Client: The target is a Tat pathway signal protein from Alphaproteobacteria: MSVAAVVALLLPQAVRAQDAPSLTLELNKLEPVAAANGAGPGCRAYLVANDPEGGPKLDALRLDLVLFGTDGVIARRIALDVGPVSPGRTQVRPFELRDVACDSLGQILVNDALICKAGGADQTDCLDRVKTTSRVSTKLVR

The starting antibody Fv, numbered sequentially along each chain, is: VH: EVQLVESGAEVKKPGSSVKVSCKASGGDFRNSVFTWVRQAPGQGLEWVGGFDVIFGTANYAQKFQGRVTITADESTSTAYMELTSLTSEDTAVYYCARSDGQEPFLLDPWGQGTLVTVSS VL: DIQLTQSPSSLSASVGDRVTITCQASQDIIFLLNWYQQKPGKAPNLLIYDTSNLQTGVPSRFRGSGSGTDFTFTISSLQPEDIATYYCQQTRNKRFTFGQGTRLEIK

Predicted structure:
């Protein structure tokens, strides 16, 4: 008794990350820091991390940020600790730029995730699911 | 000024392990990233991995994943690289380098290098 | 991983010559490229970071330029102490990679 087996050839398919963002990073505010004690004017930036869709908790997130002036020249490069990001929670991360005027900043690039952990394990795709926005004229891009 | 002194040269048999140390003096050990780069005889520089001391987190080149462990001991200001399952292809000088935690992309200074020879 | 290809693999030049070395990345790395010098028997030493910034204590005869995928390292007037192998390194992502190196000799 012969049963014809249908052999389905499964073509290899590229596995793509899901397109739905699980984390929003917002450049919320740039605050001038007055020149004082011989230092030039500075800028305090406020980065807001929010997970409105309740993705898995990020135990640690550290970003490589490249800051460009309005002239397109790199003004500063910073490794920023965003810290843990809990589902449904909004976190504000200020950081200061000494001797950089706020109105001289044209763009902030989220270049890489230097550290990204969830459930105690390193993650390789953290930036793939990050949406960036800005409430100021300075752009925040990925 | 930060200075890095590595452990002495080692001769190992295939299949064994080596642990190279890198003692730092000066600077802020806690606010550091330690990077390991190796160089086989007559060859170029090959990144092995790095370790962020504050976060206790390592990052490794794909080819060493599963065979390398990079750690640091804050109490002795010493970084370590352990490489297991050695083959003759692992014969190289192993350098450590330090970066400030805020500028982990800049490898300066470097240790003097540790020659690891793997032979039968 | 991002691959870096240096050209030439080796060169000889006379003292006082202008020396040029190139580094080509397999994908866009913006400006995130460093240059290292390794003298014979010594550890590498950082010369230039983020394309064109000289590290403290580095002589002004060393210069870097470029963007995107194409980068250039120049020594304006070669000195005898510049005998070394030079490496580019990308830092666009945390999995750093190095170029294969360029060996520079004095004729």
């Amino acid at each position: 008794m012969s049963v014809a087996a249908v052999v389905a050839l499964l073509l290899p398919q590229a596995v793509r990350a899901q397109d739905a963002p699980s984390l929003t990073l917002e450049l919320n505010k740039l605050e001038p820091v007055a020149a004082a004690n011989g230092a030039g004017p500075g800028c305090r930036a406020y980065l807001v991390a929010n997970d409105p869709e309740g993705g898995p908790k990020l135990d640690a997130l550290r970003l490589d940020l490249v800051l460009f002036g309005t002239d397109g020249v790199i003004a500063r490069r910073i490794a920023l600790d965003v810290g843990p990001v809990s589902p449904g929670r909004t976190q504000v991360r200020p950081f200061e730029l000494r001797d950089v005027a706020c109105d001289s900043l044209g763009q902030i690039l989220v270049n890489d995730a230097l550290i990204c952990k969830a459930g105690g394990a390193d993650q390789t795709d953290c930036l793939d699911r990050v949406k960036t926005t800005s409430r100021v004229s300075t752009k925040l891009v990925r | 000024e930060v200075q890095l002194v590595e452990s002495g040269a080692e001769v190992k048999k295939p299949g064994s392990s080596v642990k190279v140390s890198c003692k730092a003096s000066g600077g802020d050990f806690r606010n550091s990233v330690f990077t390991w780069v190796r160089q086989a005889p007559g060859q170029g520089l090959e990144w092995v991995g790095g370790f962020d001391v504050i976060f206790g987190t390592a990052n490794y080149a794909q080819k060493f994943q599963g065979r390398v462990t990079i750690t640091a001991d804050e109490s002795t200001s010493t970084a370590y690289m352990e490489l297991t399952s050695l083959t003759s292809e692992d014969t190289a000088v192993y350098y450590c380098a330090r970066s400030d935690g805020q500028e982990p992309f800049l490898l300066d200074p470097w240790g003097q290098g540790t020659l690891v020879t793997v032979s039968s | 991983d991002i691959q870096l290809t240096q050209s030439p693999s080796s060169l000889s030049a006379s003292v006082g010559d202008r020396v040029t070395i190139t580094c080509q990345a397999s994908q866009d790395i913006i400006f995130l490229l460093n240059w290292y010098q390794q003298k014979p028997g010594k550890a590498p030493n950082l010369l230039i970071y983020d394309t064109s910034n000289l590290q403290t204590g580095v002589p002004s005869r060393f210069r870097g330029s470029g963007s995107g995928t194409d980068f250039t390292f120049t020594i304006s007037s070669l000195q005898p102490e510049d005998i070394a192998t030079y490496y580019c390194q990308q830092t666009r992502n945390k999995r750093f990679t190095f170029g294969q190196g360029t060996r520079l000799e004095i004729k």

Consultant: All structures and outcomes here come from computed predictions, with no affinity measured.

Client: What does light-chain D50→E do in CDR-L2?

Consultant: Predicted binding is unchanged. D50 forms a salt bridge with target R77, whereas the longer glutamate only rests against that arginine. This particular bridge seems dispensable, and the starting design remains the parent.

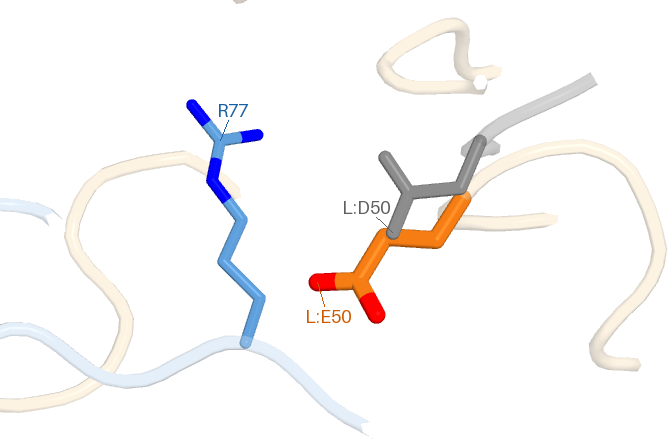
Light-chain D50→E beside target R77, with the old side chain gray, the new one orange and the target blue. The close-ups each come from a single predicted structure, whose polar contacts are dashed; a bond that most other predictions lack is treated as absent in the text.

Client: And heavy-chain A58→Q, in CDR-H2?

Consultant: It scores level with the parent. Alanine only grazes target D122, and glutamine finds no lasting partner. Elsewhere, contacts are traded: heavy-chain Q102 gains a hydrogen bond to the target's E96 backbone, for example, while light-chain D50 loses its salt bridge.

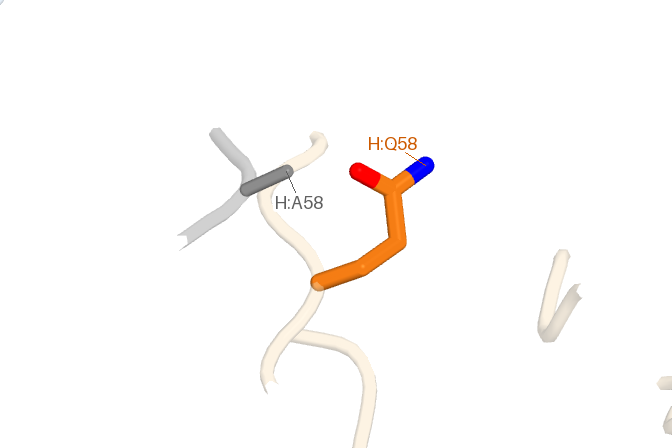
Heavy-chain A58→Q, with no target residue near enough to draw.

Client: What about light-chain K94→N, in CDR-L3?

Consultant: The ranking holds steady. K94 lies against target L114 and hydrogen-bonds with D112 and the backbone of A113 and L114. Asparagine merely brushes D112, so those bonds apparently count for little.

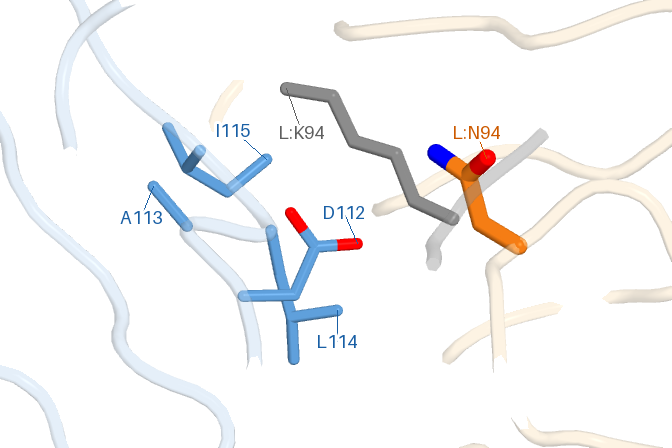
Light-chain K94→N with target D112, A113, L114 and I115.

Client: How does heavy-chain D52→K fare in CDR-H2?

Consultant: The modelled interface deteriorates sharply. D52 pairs with target R62 and touches I115; with lysine, no reliable binding arrangement emerges. A likely cause is that a positive charge now faces the arginine in place of its acidic partner.

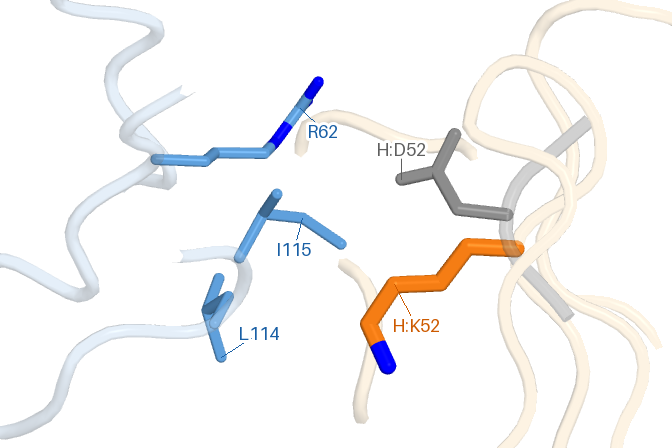
Heavy-chain D52→K with target R62, L114 and I115.

Client: Heavy-chain T57→L, in the same loop?

Consultant: Predicted binding stays about the same. Threonine's hydrogen bond to target K117 gives way to a hydrophobic contact with I115, and light-chain K94 loses its bond to target A113. Either kind of side chain seems acceptable here.

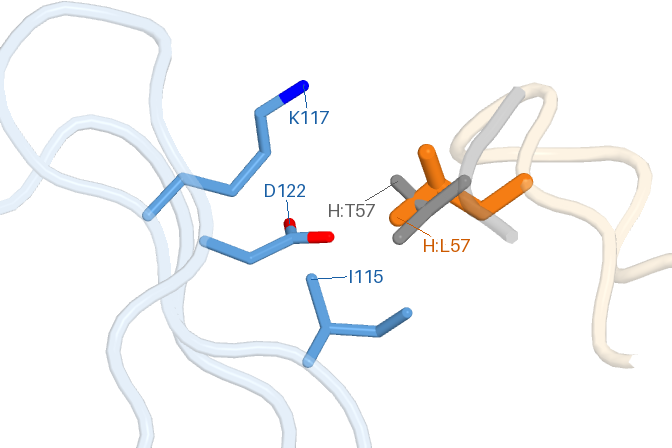
Heavy-chain T57→L with target I115, K117 and D122.

Client: What happens with heavy-chain G101→D, in CDR-H3?

Consultant: This variant ties with the parent. Aspartate keeps glycine's backbone hydrogen bond to target R62 and adds a salt bridge. Perhaps a second acid offers little to an arginine already paired with heavy-chain D52.

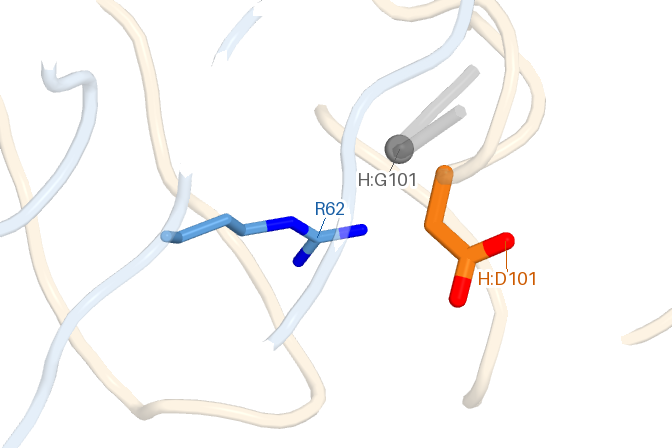
Heavy-chain G101→D beside target R62.

Client: And heavy-chain D52→R?

Consultant: It ranks far lower. The salt bridge to target R62 and the I115 contact give way to a complex that cannot be modelled with confidence. As with lysine, losing the acid and adding a bulky positive group could both contribute.

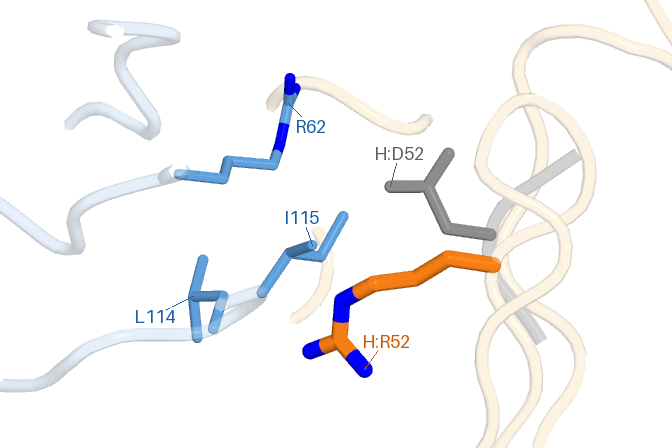
Heavy-chain D52→R with target R62, L114 and I115.

Client: What does heavy-chain Q102→W do in CDR-H3?

Consultant: It scores alongside the parent. Glutamine only skims target R62, R77, I78 and A79. The tryptophan variant makes a backbone-to-backbone hydrogen bond with A79, which needs no particular side chain, while heavy-chain T57 loses its bond to target K117.

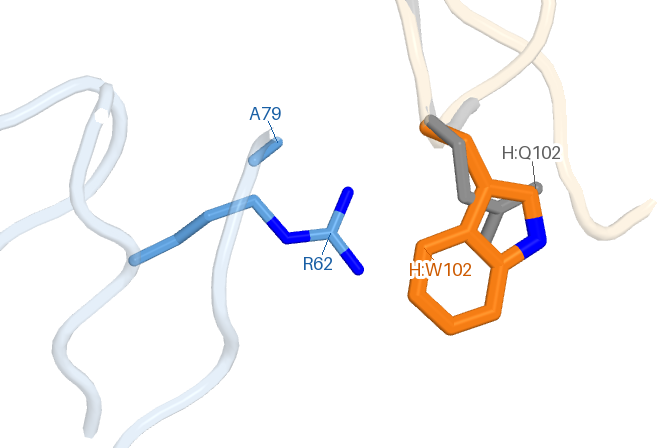
Heavy-chain Q102→W with target R62 and A79.

Client: How about heavy-chain G101→V?

Consultant: The modelled interface improves, making this the new parent. Valine presses against target R62 in place of glycine's backbone hydrogen bond, and heavy-chain T57 switches from target K117 to D122. Since aspartate brings no gain here, nonpolar packing against the arginine may matter more than extra charge.

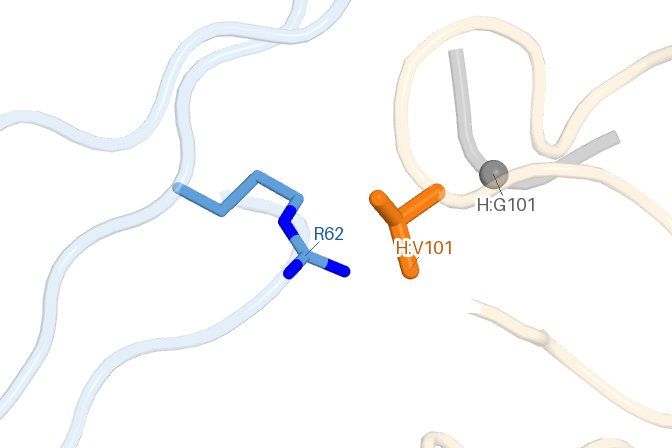
Heavy-chain G101→V beside target R62.

Client: On that parent, heavy-chain Q102→M?

Consultant: Predicted binding is unchanged. In this parent Q102 already makes the backbone bond with target A79, and methionine keeps it. Other shifts may offset one another: heavy-chain E103 gains a salt bridge to target R98, while light-chain D50 loses its own to R77.

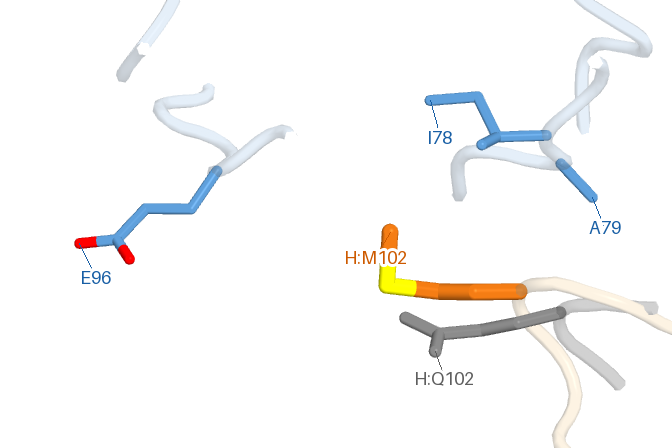
Heavy-chain Q102→M with target I78, A79 and E96.

Client: What of heavy-chain I54→K, in CDR-H2?

Consultant: It ranks higher and becomes the parent. Isoleucine hardly reaches target R62, whereas lysine forms a salt bridge with D81. The binder also shifts: heavy-chain E103 pairs with target R76 and R98, and heavy-chain Q102 bonds to the E96 backbone, though a few contacts disappear, including heavy-chain T57's with D122. The gain may reflect both the new charge pair and the repositioning.

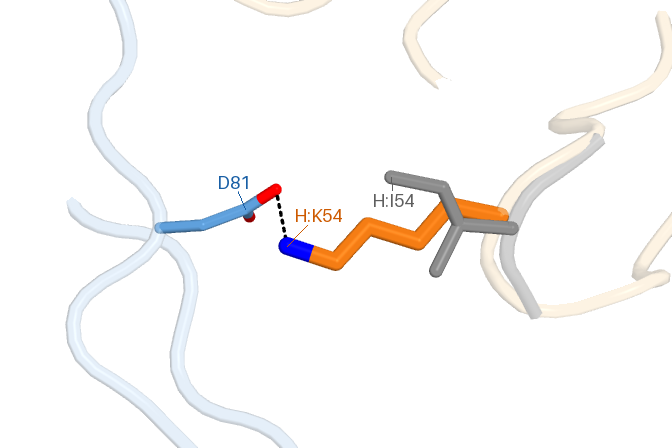
Heavy-chain I54→K beside target D81, with the old binder laid onto the new pose.

Client: And light-chain L32→F, in CDR-L1?

Consultant: Predicted binding is improved, so the change is carried forward. Both residues lie against target R77, but an aromatic ring offers arginine a broad, flat face, which may explain the preference. Heavy-chain E103 also settles against target R98.

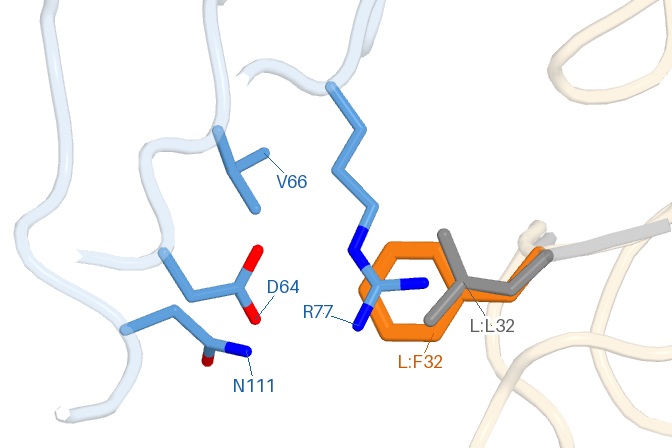
Light-chain L32→F with target D64, V66, R77 and N111.

Client: What does heavy-chain P104→M do in CDR-H3?

Consultant: This variant scores above the parent and replaces it. Proline and methionine both contact target A79, so the contacts alone do not explain the gain. A longer, flexible side chain might fit that surface more closely.

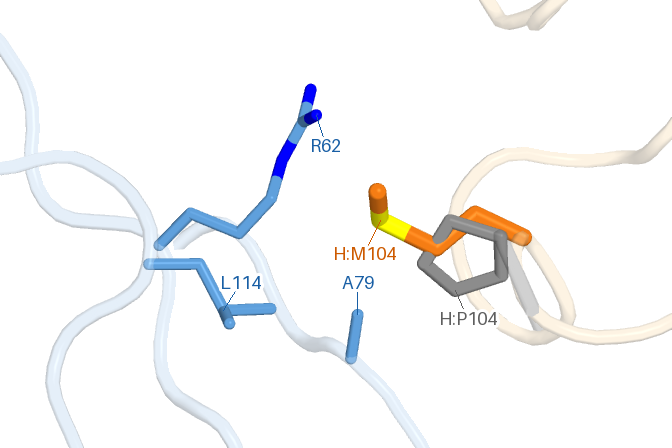
Heavy-chain P104→M with target R62, A79 and L114.

Client: How does heavy-chain Q102→W fare on this parent?

Consultant: Predicted binding is reduced. Glutamine now packs against target I78 and hydrogen-bonds to the E96 backbone; tryptophan loses both, keeping only the backbone bond with A79. The same change is probably neutral in the starting design because glutamine has so little to lose there.

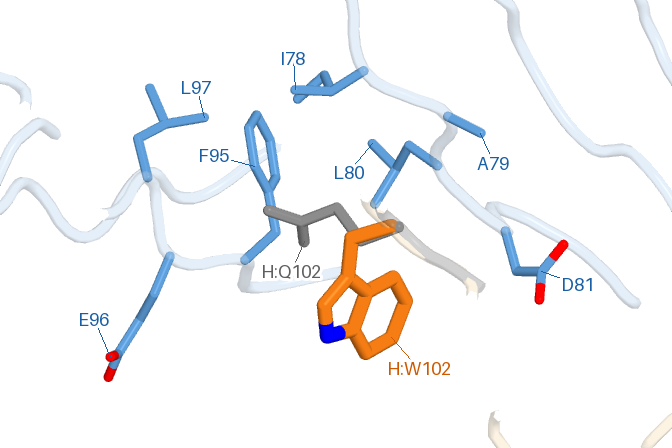
Heavy-chain Q102→W with target I78, A79, L80, D81, F95, E96 and L97.

Client: And heavy-chain D52→T?

Consultant: It scores far below the parent. Threonine cannot form aspartate's salt bridge with target R62, and the predicted placement becomes unreliable. Because it is small and neutral, this suggests that losing the acid is damaging even without added bulk or repulsion.

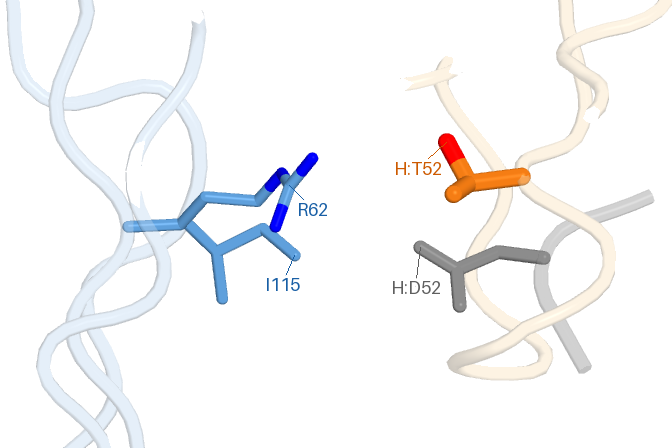
Heavy-chain D52→T with target R62 and I115.

Client: Which design ranks highest overall?

Consultant: The one with heavy-chain I54→K/G101→V/P104→M and light-chain L32→F. It ranks far above the start, with a confidently modelled interface: VH: EVQLVESGAEVKKPGSSVKVSCKASGGDFRNSVFTWVRQAPGQGLEWVGGFDVKFGTANYAQKFQGRVTITADESTSTAYMELTSLTSEDTAVYYCARSDVQEMFLLDPWGQGTLVTVSS VL: DIQLTQSPSSLSASVGDRVTITCQASQDIIFFLNWYQQKPGKAPNLLIYDTSNLQTGVPSRFRGSGSGTDFTFTISSLQPEDIATYYCQQTRNKRFTFGQGTRLEIK

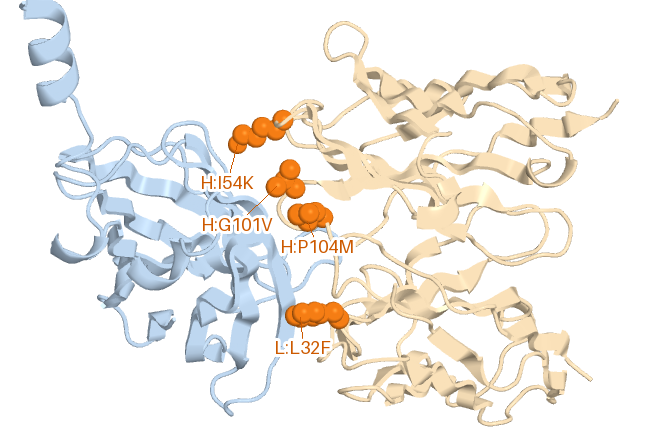
The whole final complex, target pale blue and binder pale orange, with side chains that differ from the start as orange spheres.

Client: So what does this target want from a binder?

Consultant: The predictions favor surrounding its exposed arginines with acids and nonpolar surfaces. Target R62 wants aspartate at heavy-chain 52, with heavy-chain V101 and F55 packed against it, and nearby D81 suits lysine at heavy-chain 54. Target R77 is met by aromatic rings at light-chain 31 and 32 and heavy-chain 105, plus hydrogen bonds from light-chain T91. Heavy-chain E103 pairs with target R76 and R98. Those roles for F55, F31, F105, T91 and E103 rest on modelled contacts alone.

Along the target strand containing A79, the predictions favor methionine over proline at heavy-chain 104, and glutamine at heavy-chain 102, which also reaches the target's E96 backbone. Heavy-chain 57 and 58 and light-chain 50 and 94 tolerate the changes tried. Avoid a basic or neutral replacement for heavy-chain D52, and tryptophan at heavy-chain 102 once glutamine is engaged there.